Engineer: The site features a lysine set between a tyrosine and a proline, in a loop of a nuclear transport factor 2 family protein from Pseudomonadota. The binder is an antibody Fv.

Target: MTNFLSRWHKSIEDKIVDSTMMVDEVEFCSPLVYKPIIGVEMVTKYLIAANDVLNNPNFRYISEFTDQNKACLVFETKLDDIEVTGIDLIEWNDEEKMVKLSVFIRPFSALTKVGEHMSMKLNAMS

Starting design: VH: QVQLQQSGAELVRPGTSVKVSCKASGYSLKYAIMQWIKQRPGQGLEWIGVILTHNGRTDYNANFKGKATLTADKSSSIVYMQLSSLTSDDSAVYFCARLDQSETLAMDYWGQGTTLTVSS VL: DVVMTQTPLSLPVSLGDQASISCSSSQSVLNIVLGNMLHWYLQKPGQSPKLLIYKASNRFSGVPDRFSGSGSGTYFTLKISRVEAEDLGVYFCSQDYQEPLTFGGGTKLEIK

This is the structural model for those sequences.
């Protein structure tokens, strides 16, 4: 496990979003929005919302695949009794800072439920 | 006070190329999303493409693939659009616009436009 | 591509009239997270377009409250409660739900 992934797993366990783990121009690709979200300020906001929605007591990573500065972390969680399966595809640089995060979610009903909760959370944060 | 200042009008011959500039002030191009729009009289507005300035990645309307090339120079705060193999159909006003990434998620600031006339 | 159909193409008015402009899309532009990815722009004569209404119903900064937007999914309306001379120009709706970004054909608001 790389130094970045150790910090990532720790942040997930602690239920925090640590913006110092990201480059200023970090890119987040949502499973629900076609445009990437770019910039540490907006990405932090979206990840705080996503953490509140997905990183609940049922959350766990079930598989991890790594190649150099990239990782694919398969997760499971529950949302309103609906099973959620997803992938965090993470890329970081040689300074151990995240440059890109892409999230993928299945099935369609789970993705829809996640979207509803994300909308409510992002609206409450504004 | 975001401003996008475009280069001046161009009168060019068919078959040539032209490069239109869009200089940003009051706004950082560190990780901007910059759009380009074409307007011909009577044809309305047509999206050309977008450039993500943090890594130079572009996406183009299929109608402009091979026609338009978008680039950025972050050090000078300028985005460029090059149009190649010009024909009379390329005669139009061209706008750059910034995509707001926070509240509106819309093109909240536009350049003043660059008129291109292609004539023989 | 999402086709945006705007009506009417020309809207002659007297100053002080109410004006209503419609925009429909060939598919829903409602994003479950972001809301309606439908925006309205005004292009005054000799000027570039300017943002008026974003995400269907939100007035951009500095836009007078006589402008209002409504609608969801596939059908949207822009209303001006009392037209003033500064409101004359061409109105465009635009979707940013998916690429390519597309625009309505425009509605020219002009004096009778």
């Amino acid at each position: 496990m790389t130094n970045f992934l150790s910090r990532w797993h720790k942040s997930i366990e602690d239920k925090i979003v640590d913006s110092t783990m990201m480059v200023d121009e970090v890119e987040f690709c949502s499973p629900l929005v076609y445009k990437p979200i770019i910039g540490v300020e907006m990405v932090t906001k979206y990840l705080i919302a996503a953490n509140d929605v997905l990183n609940n007591p049922n959350f766990r990573y079930i598989s991890e695949f790594t190649d150099q500065n990239k990782a694919c972390l398969v997760f499971e969680t529950k949302l309103d009794d609906i099973e959620v399966t997803g992938i965090d595809l993470i890329e970081w640089n040689d300074e151990e800072k995240m440059v890109k995060l892409s999230v993928f979610i299945r099935p369609f009903s789970a993705l829809t439920k996640v979207g509803e909760h994300m909308s409510m959370k992002l609206n409450a944060m504004s | 006070q975001v401003q996008l200042q475009q280069s001046g009008a161009e009168l060019v011959r068919p078959g040539t190329s032209v490069k239109v500039s869009c200089k940003a002030s009051g706004y950082s191009l560190k990780y901007a999303i910059m759009q380009w729009i074409k307007q011909r009289p009577g044809q309305g507005l047509e999206w050309i493409g977008v450039i993500l300035t943090h890594n130079g990645r572009t996406d183009y309307n299929a109608n402009f693939k091979g026609k338009a090339t978008l680039t950025a120079d972050k050090s000078s705060s300028i985005v460029y659009m090059q149009l190649s193999s010009l024909t009379s159909d390329d005669s139009a006003v061209y706008f750059c616009a910034r995509l707001d990434q926070s509240e509106t998620l819309a093109m909240d600031y536009w350049g003043q436009g660059t008129t291109l006339t292609v004539s023989s | 591509d999402v086709v945006m159909t705007q009506t009417p193409l020309s809207l002659p008015v007297s100053l002080g009239d109410q004006a209503s402009i419609s925009c429909s899309s060939s598919q829903s532009v409602l994003n479950i997270v972001l809301g309606n990815m439908l925006h309205w722009y005004l292009q005054k004569p000799g000027q570039s377009p300017k943002l008026l209404i974003y995400k269907a119903s939100n007035r951009f900064s500095g836009v007078p409250d006589r402008f209002s937007g409504s609608g969801s999914g596939t059908y949207f309306t822009l209303k001006i409660s009392r037209v003033e001379a500064e409101d004359l120009g061409v109105y465009f709706c635009s979707q940013d739900y998916q690429e390519p970004l597309t625009f309505g054909g425009g509605t020219k608001l002009e004096i009778k």

Analyst: That lysine is K35. Numbering is sequential along each chain; binder residues carry VH or VL, and unlabelled residues are the target's. However plausible, all these structures and binding effects are computed, not measured.

Engineer: What happens to affinity with VL L34K/E99Y?

Analyst: Predicted affinity falls sharply, so the starting design remains the baseline. VL L34 in CDR-L1 rests against V33, and VL E99 in CDR-L3 against Y34. The mutant has no reliable pose, so its contacts cannot explain the loss.

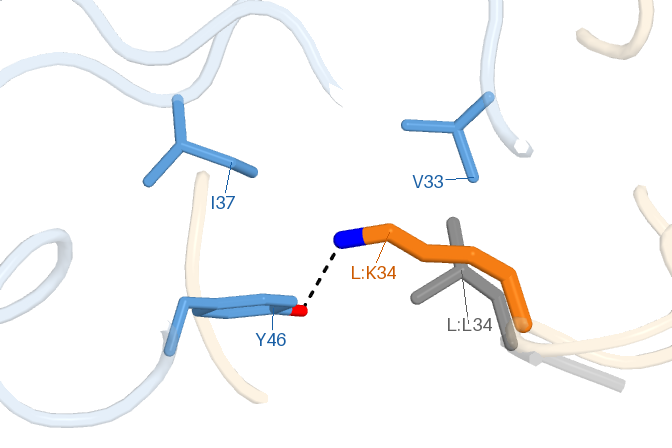
VL L34K near target V33, I37 and Y46, with the old side chain gray, the new one orange and target residues blue. Here and below, any dashes link polar atoms that lie close in one sampled model; the text counts only contacts that most of the models share.

Engineer: Consider VH Y31I/L52F. Does it raise, lower or preserve binding?

Analyst: It raises predicted binding and becomes the baseline. In CDR-H1, VH I31 keeps the tyrosine's packing on E25, I38 and G39 but gives up D24 and a hydrogen bond to E41. In CDR-H2, VH F52 trades I38 for P36. Aromatic rings often sit well on proline, though neither mutation can take the credit alone.

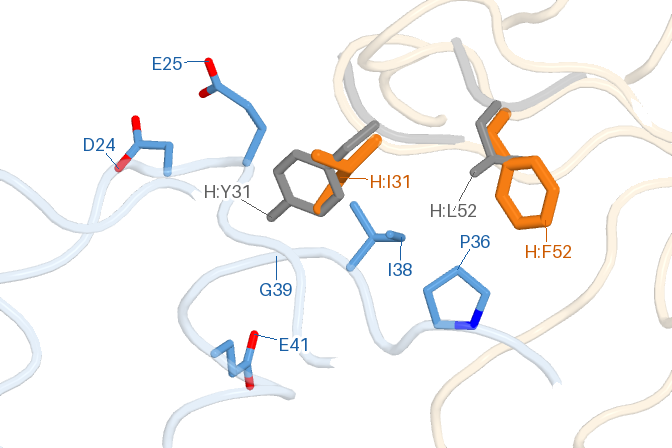
VH Y31I/L52F with target E25, P36, I38, G39 and E41.

Engineer: Could VH R57F with VL D96E boost binding?

Analyst: No, it is predicted to reduce it. VH R57 in CDR-H2 forms a salt bridge with E27, while VL D96 in CDR-L3 pairs with K35 and hydrogen-bonds to Y34. Neither replacement holds a contact. Glutamate keeps the charge, so its extra length may be a poor fit.

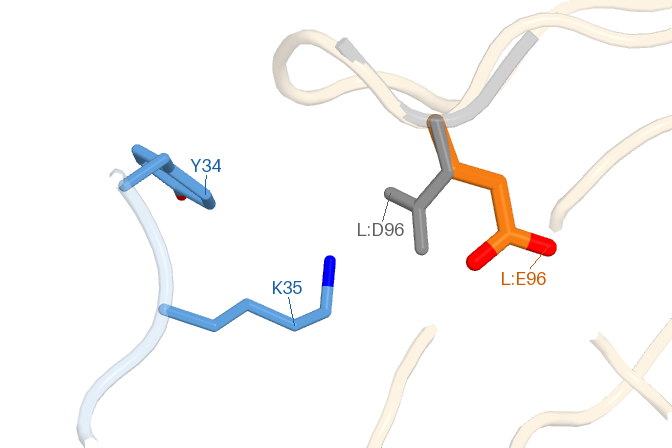
VL D96E beside target Y34 and K35.

Engineer: My budget only covers improvements. Does VH I31Y with VL V33L qualify?

Analyst: It doesn't; predicted binding is flat. The tyrosine regains D24. In CDR-L1, the leucine keeps L32 and M118 and adds V33 and L122, but loses G115 and a backbone hydrogen bond to S119. These exchanges may cancel.

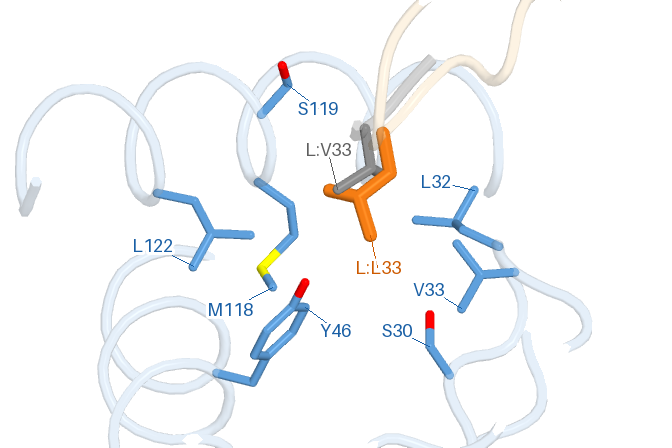
VL V33L among target L32, V33, M118, S119 and L122.

Engineer: How does affinity respond to VH L105D?

Analyst: It rises in the prediction, giving a new baseline. Neither side chain at this CDR-H3 position has a lasting target contact, so the effect is presumably indirect. Nearby VH Q101 trades packing on I38 for I37 and gains a hydrogen bond to the P36 backbone, while VL V33 reaches target V33.

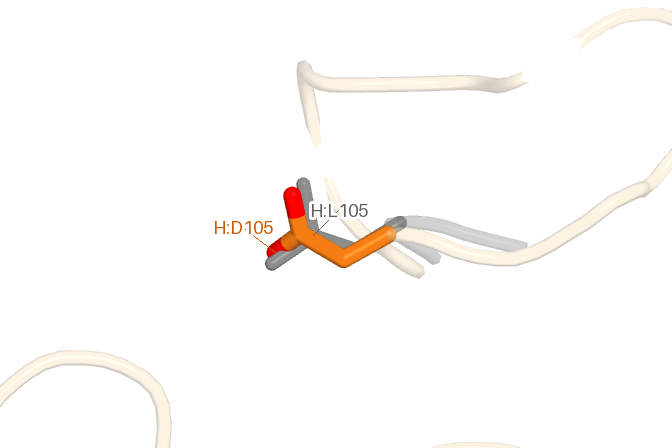
VH L105D, with no target residue close enough to draw.

Engineer: Does VH I33T/R57W raise, lower or preserve binding?

Analyst: It lowers predicted binding greatly. VH I33 in CDR-H1 only grazes P36 and I38, and VH R57 now just skims E27 and P36. Both replacements lose touch, and packing elsewhere on Y34, I37 and I38 disappears. Added polarity or bulk may unsettle the loops.

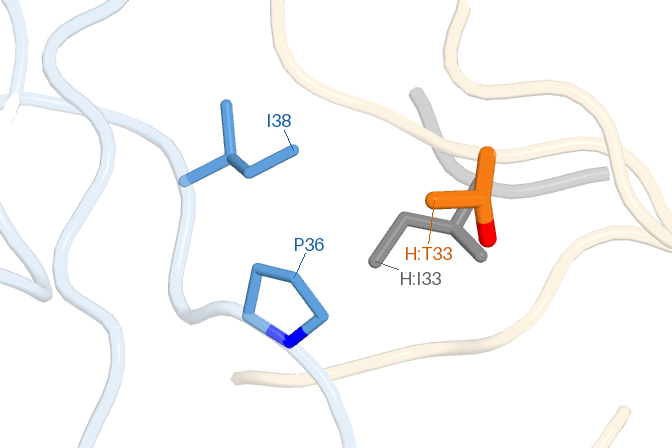
VH I33T near target P36 and I38.

Engineer: Could VH R57N alone strengthen binding?

Analyst: No, binding is expected to stay level. Asparagine drops the faint contacts with E27 and P36, so the arginine seems dispensable here. That leaves open whether aromatics at this position contribute to the earlier losses.

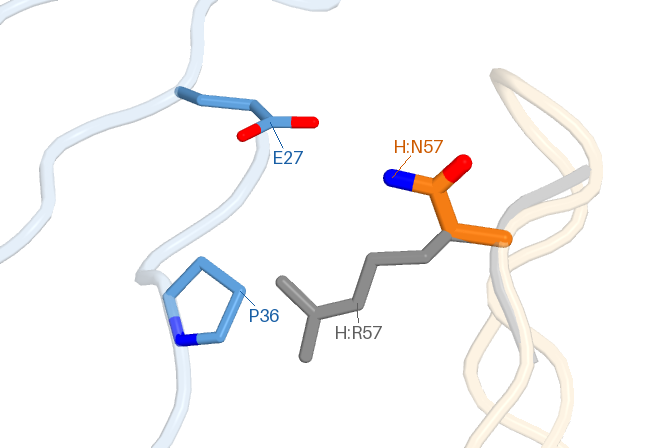
VH R57N near target E27 and P36.

Engineer: Does the reversion VH F52L earn a place in my budget?

Analyst: No, computed binding is flat. Leucine returns from P36 to I38, which VH I33 also picks up, while VL D96 loses its packing on Y34. Either hydrophobic side chain appears to serve.

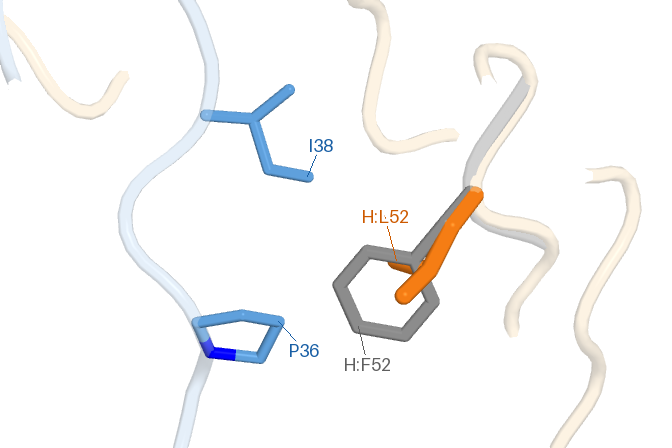
VH F52L beside target P36 and I38.

Engineer: What does VH I31Y do to affinity by itself?

Analyst: Predicted affinity holds steady, and the baseline keeps isoleucine. Tyrosine recovers D24 and the hydrogen bond to E41, but these seem to add little to the packing both residues share.

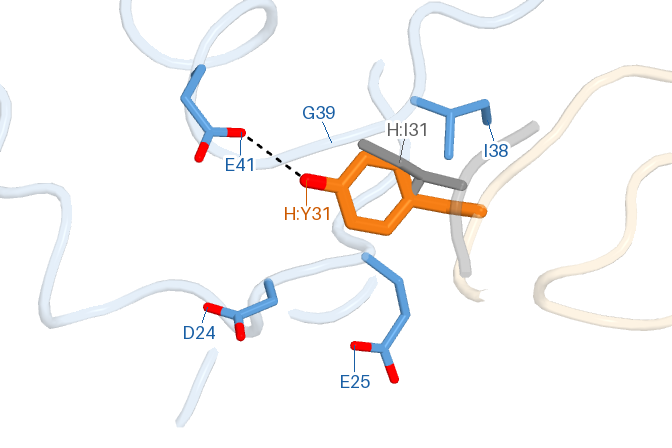
VH I31Y with target D24, E25, I38, G39 and E41.

Engineer: Consider VH Q101G. Which way does binding go?

Analyst: Down, in the prediction. This CDR-H3 glutamine hydrogen-bonds to the backbone of P36 and I38 and lies against I37. Glycine merely brushes M42, and new packing on I38 from other residues doesn't compensate. The amide probably helps secure the target loop.

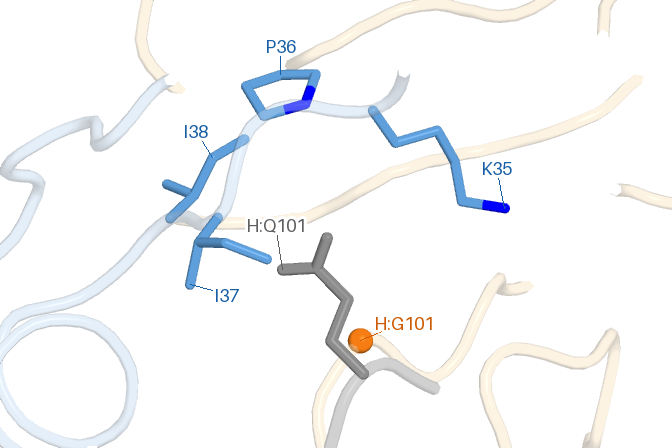
VH Q101G beside target P36, I37 and I38.

Engineer: Could VH Q35I with VL D96I improve binding?

Analyst: No, a large drop is predicted. VH Q35 in CDR-H1 loses a marginal contact with K35. VL I96 can form neither the salt bridge to K35 nor the hydrogen bond to Y34, and VH Q101 lets go of P36 and I37. Stripping polar partners from the lysine is a plausible cause.

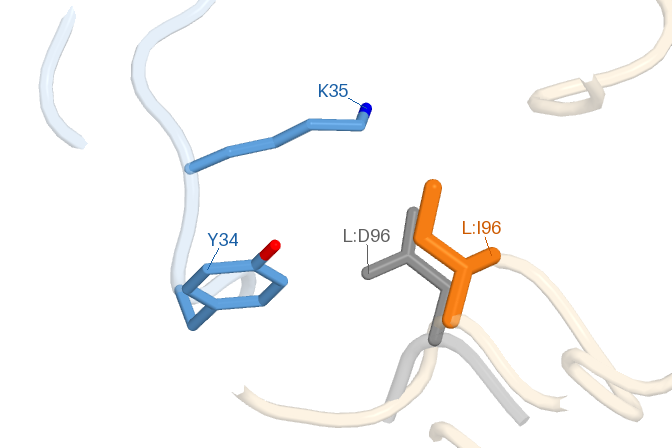
VL D96I beside target Y34 and K35.

Engineer: Is VH I31Y with VL D96T worth paying for?

Analyst: No, predicted binding falls steeply. The tyrosine again reaches D24 and E41 and is neutral alone on this baseline, which points to VL D96T. Threonine, though polar, hardly reaches Y34 and has no charge for K35.

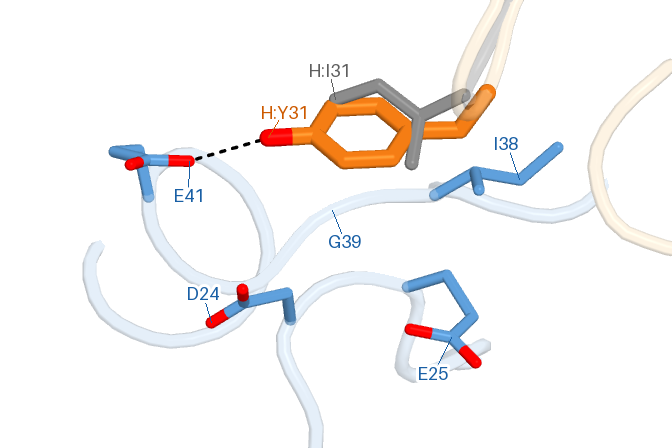
VH I31Y among target D24, E25, I38, G39 and E41.

Engineer: What happens to affinity with VL V33M/L34E?

Analyst: Modelled affinity rises, and both mutations join the baseline. VL M33 gives up G115 but keeps L32, V33 and the backbone hydrogen bond to S119, and adds Y46, M118 and L122. VL E34 leaves V33 to pack against Y46 and hydrogen-bond to it. A long, flexible side chain plausibly fills this hydrophobic patch while a carboxylate suits the tyrosine hydroxyl, but their shares are unresolved.

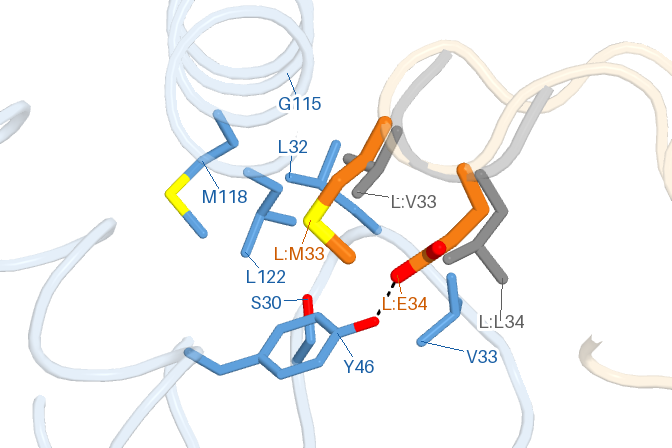
VL V33M/L34E among target L32, V33, Y46, M118 and L122.

Engineer: On this baseline, does VH I31Y raise, lower or preserve binding?

Analyst: It preserves predicted binding, so isoleucine stays. Tyrosine adds D24, this time without bonding to E41, and VH I33 regains I38. The position again seems to accept either residue.

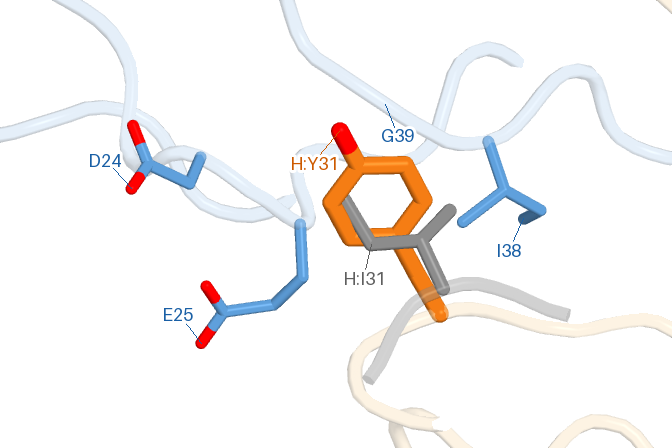
VH I31Y beside target D24, E25, I38 and G39.

Engineer: Could VL N31M boost binding?

Analyst: No, it is expected to weaken binding severely. The CDR-L1 asparagine hydrogen-bonds to the L32 backbone. Methionine packs on Y34 instead, while VL E34 and VL D96 lose their packing on Y46 and Y34. The small amide probably positions the loop in a way hydrophobic contact cannot.

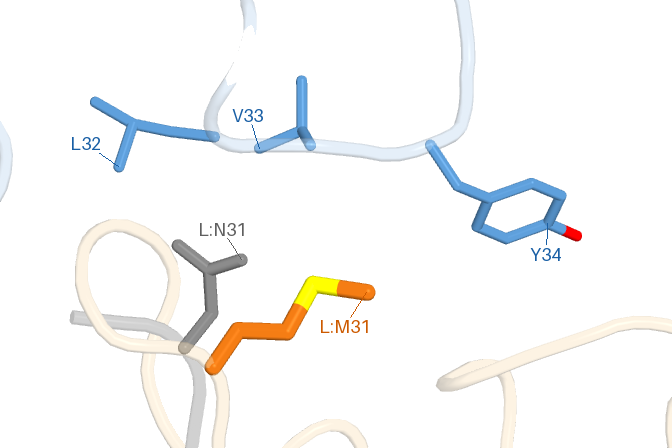
VL N31M beside target L32, V33 and Y34.

Engineer: Does VL I32L qualify as an improvement?

Analyst: It doesn't; modelled binding is unchanged. Leucine keeps this CDR-L1 position against helical T112 and G115 and loses only E116, so the exact branching seems unimportant.

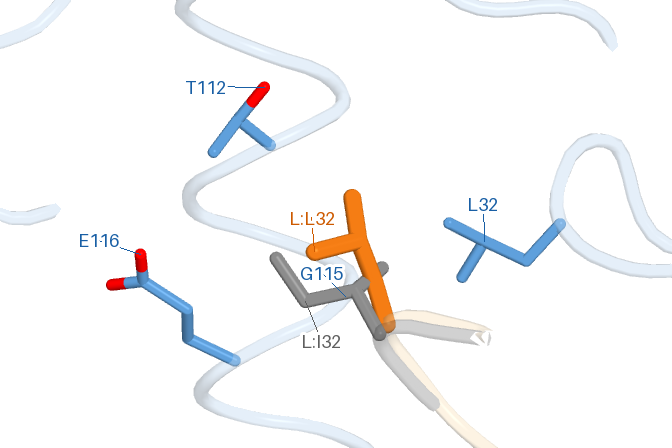
VL I32L near target T112, G115 and E116.

Engineer: How does affinity fare with VH F52G and VL D96F?

Analyst: It falls in the prediction. VH G52 leaves P36, and VL F96 only grazes K35, losing the salt bridge and the hold on Y34. VH N55 gains a hydrogen bond to E27, but VH R57 nears the like-charged K100 and VH Q101 releases P36. Either mutation could be responsible.

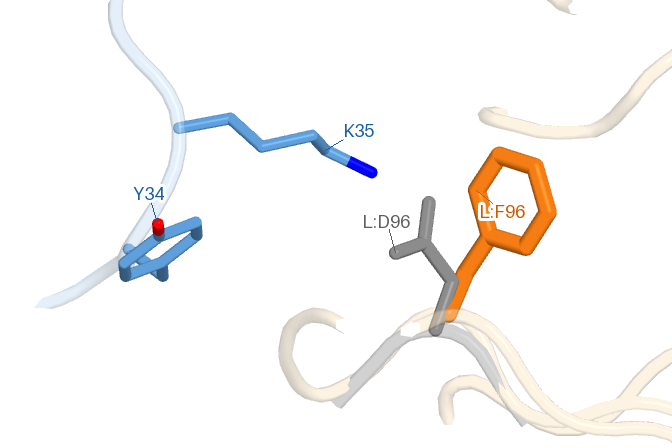
VL D96F beside target Y34 and K35.

Engineer: Which design comes out best overall?

Analyst: The one carrying VH Y31I/L52F/L105D and VL V33M/L34E. It is predicted to bind far better than the start, with a confidently modelled interface.

Final design: VH: QVQLQQSGAELVRPGTSVKVSCKASGYSLKIAIMQWIKQRPGQGLEWIGVIFTHNGRTDYNANFKGKATLTADKSSSIVYMQLSSLTSDDSAVYFCARLDQSETDAMDYWGQGTTLTVSS VL: DVVMTQTPLSLPVSLGDQASISCSSSQSVLNIMEGNMLHWYLQKPGQSPKLLIYKASNRFSGVPDRFSGSGSGTYFTLKISRVEAEDLGVYFCSQDYQEPLTFGGGTKLEIK

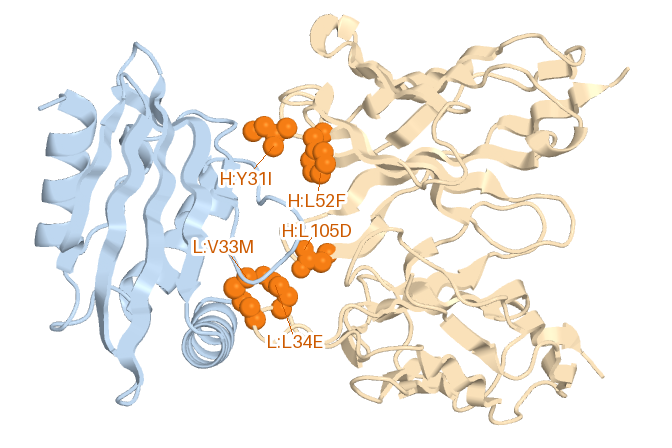
The whole final complex, with the target pale blue, the binder pale orange and side chains that differ from the start as orange spheres.

Engineer: So what does this target want from a binder?

Analyst: The predictions favor precise polar partners along the loop from L32 to I38: aspartate at VL 96 for Y34 and K35, and asparagine at VL 31 and glutamine at VH 101 for the backbone. They also favor methionine at VL 33 against L32, M118 and L122, together with glutamate at VL 34 for Y46, and aspartate at VH 105, apparently acting indirectly.

The surrounding packing is more forgiving: isoleucine or tyrosine at VH 31, phenylalanine or leucine at VH 52, and isoleucine or leucine at VL 32. Avoid removing the amides that bind the backbone or replacing VL D96, since every mutant lacking it is predicted to bind worse, even the one that keeps its charge. Aromatics at VH 57 and lysine at VL 34 also deserve caution, though they appear only alongside other mutations.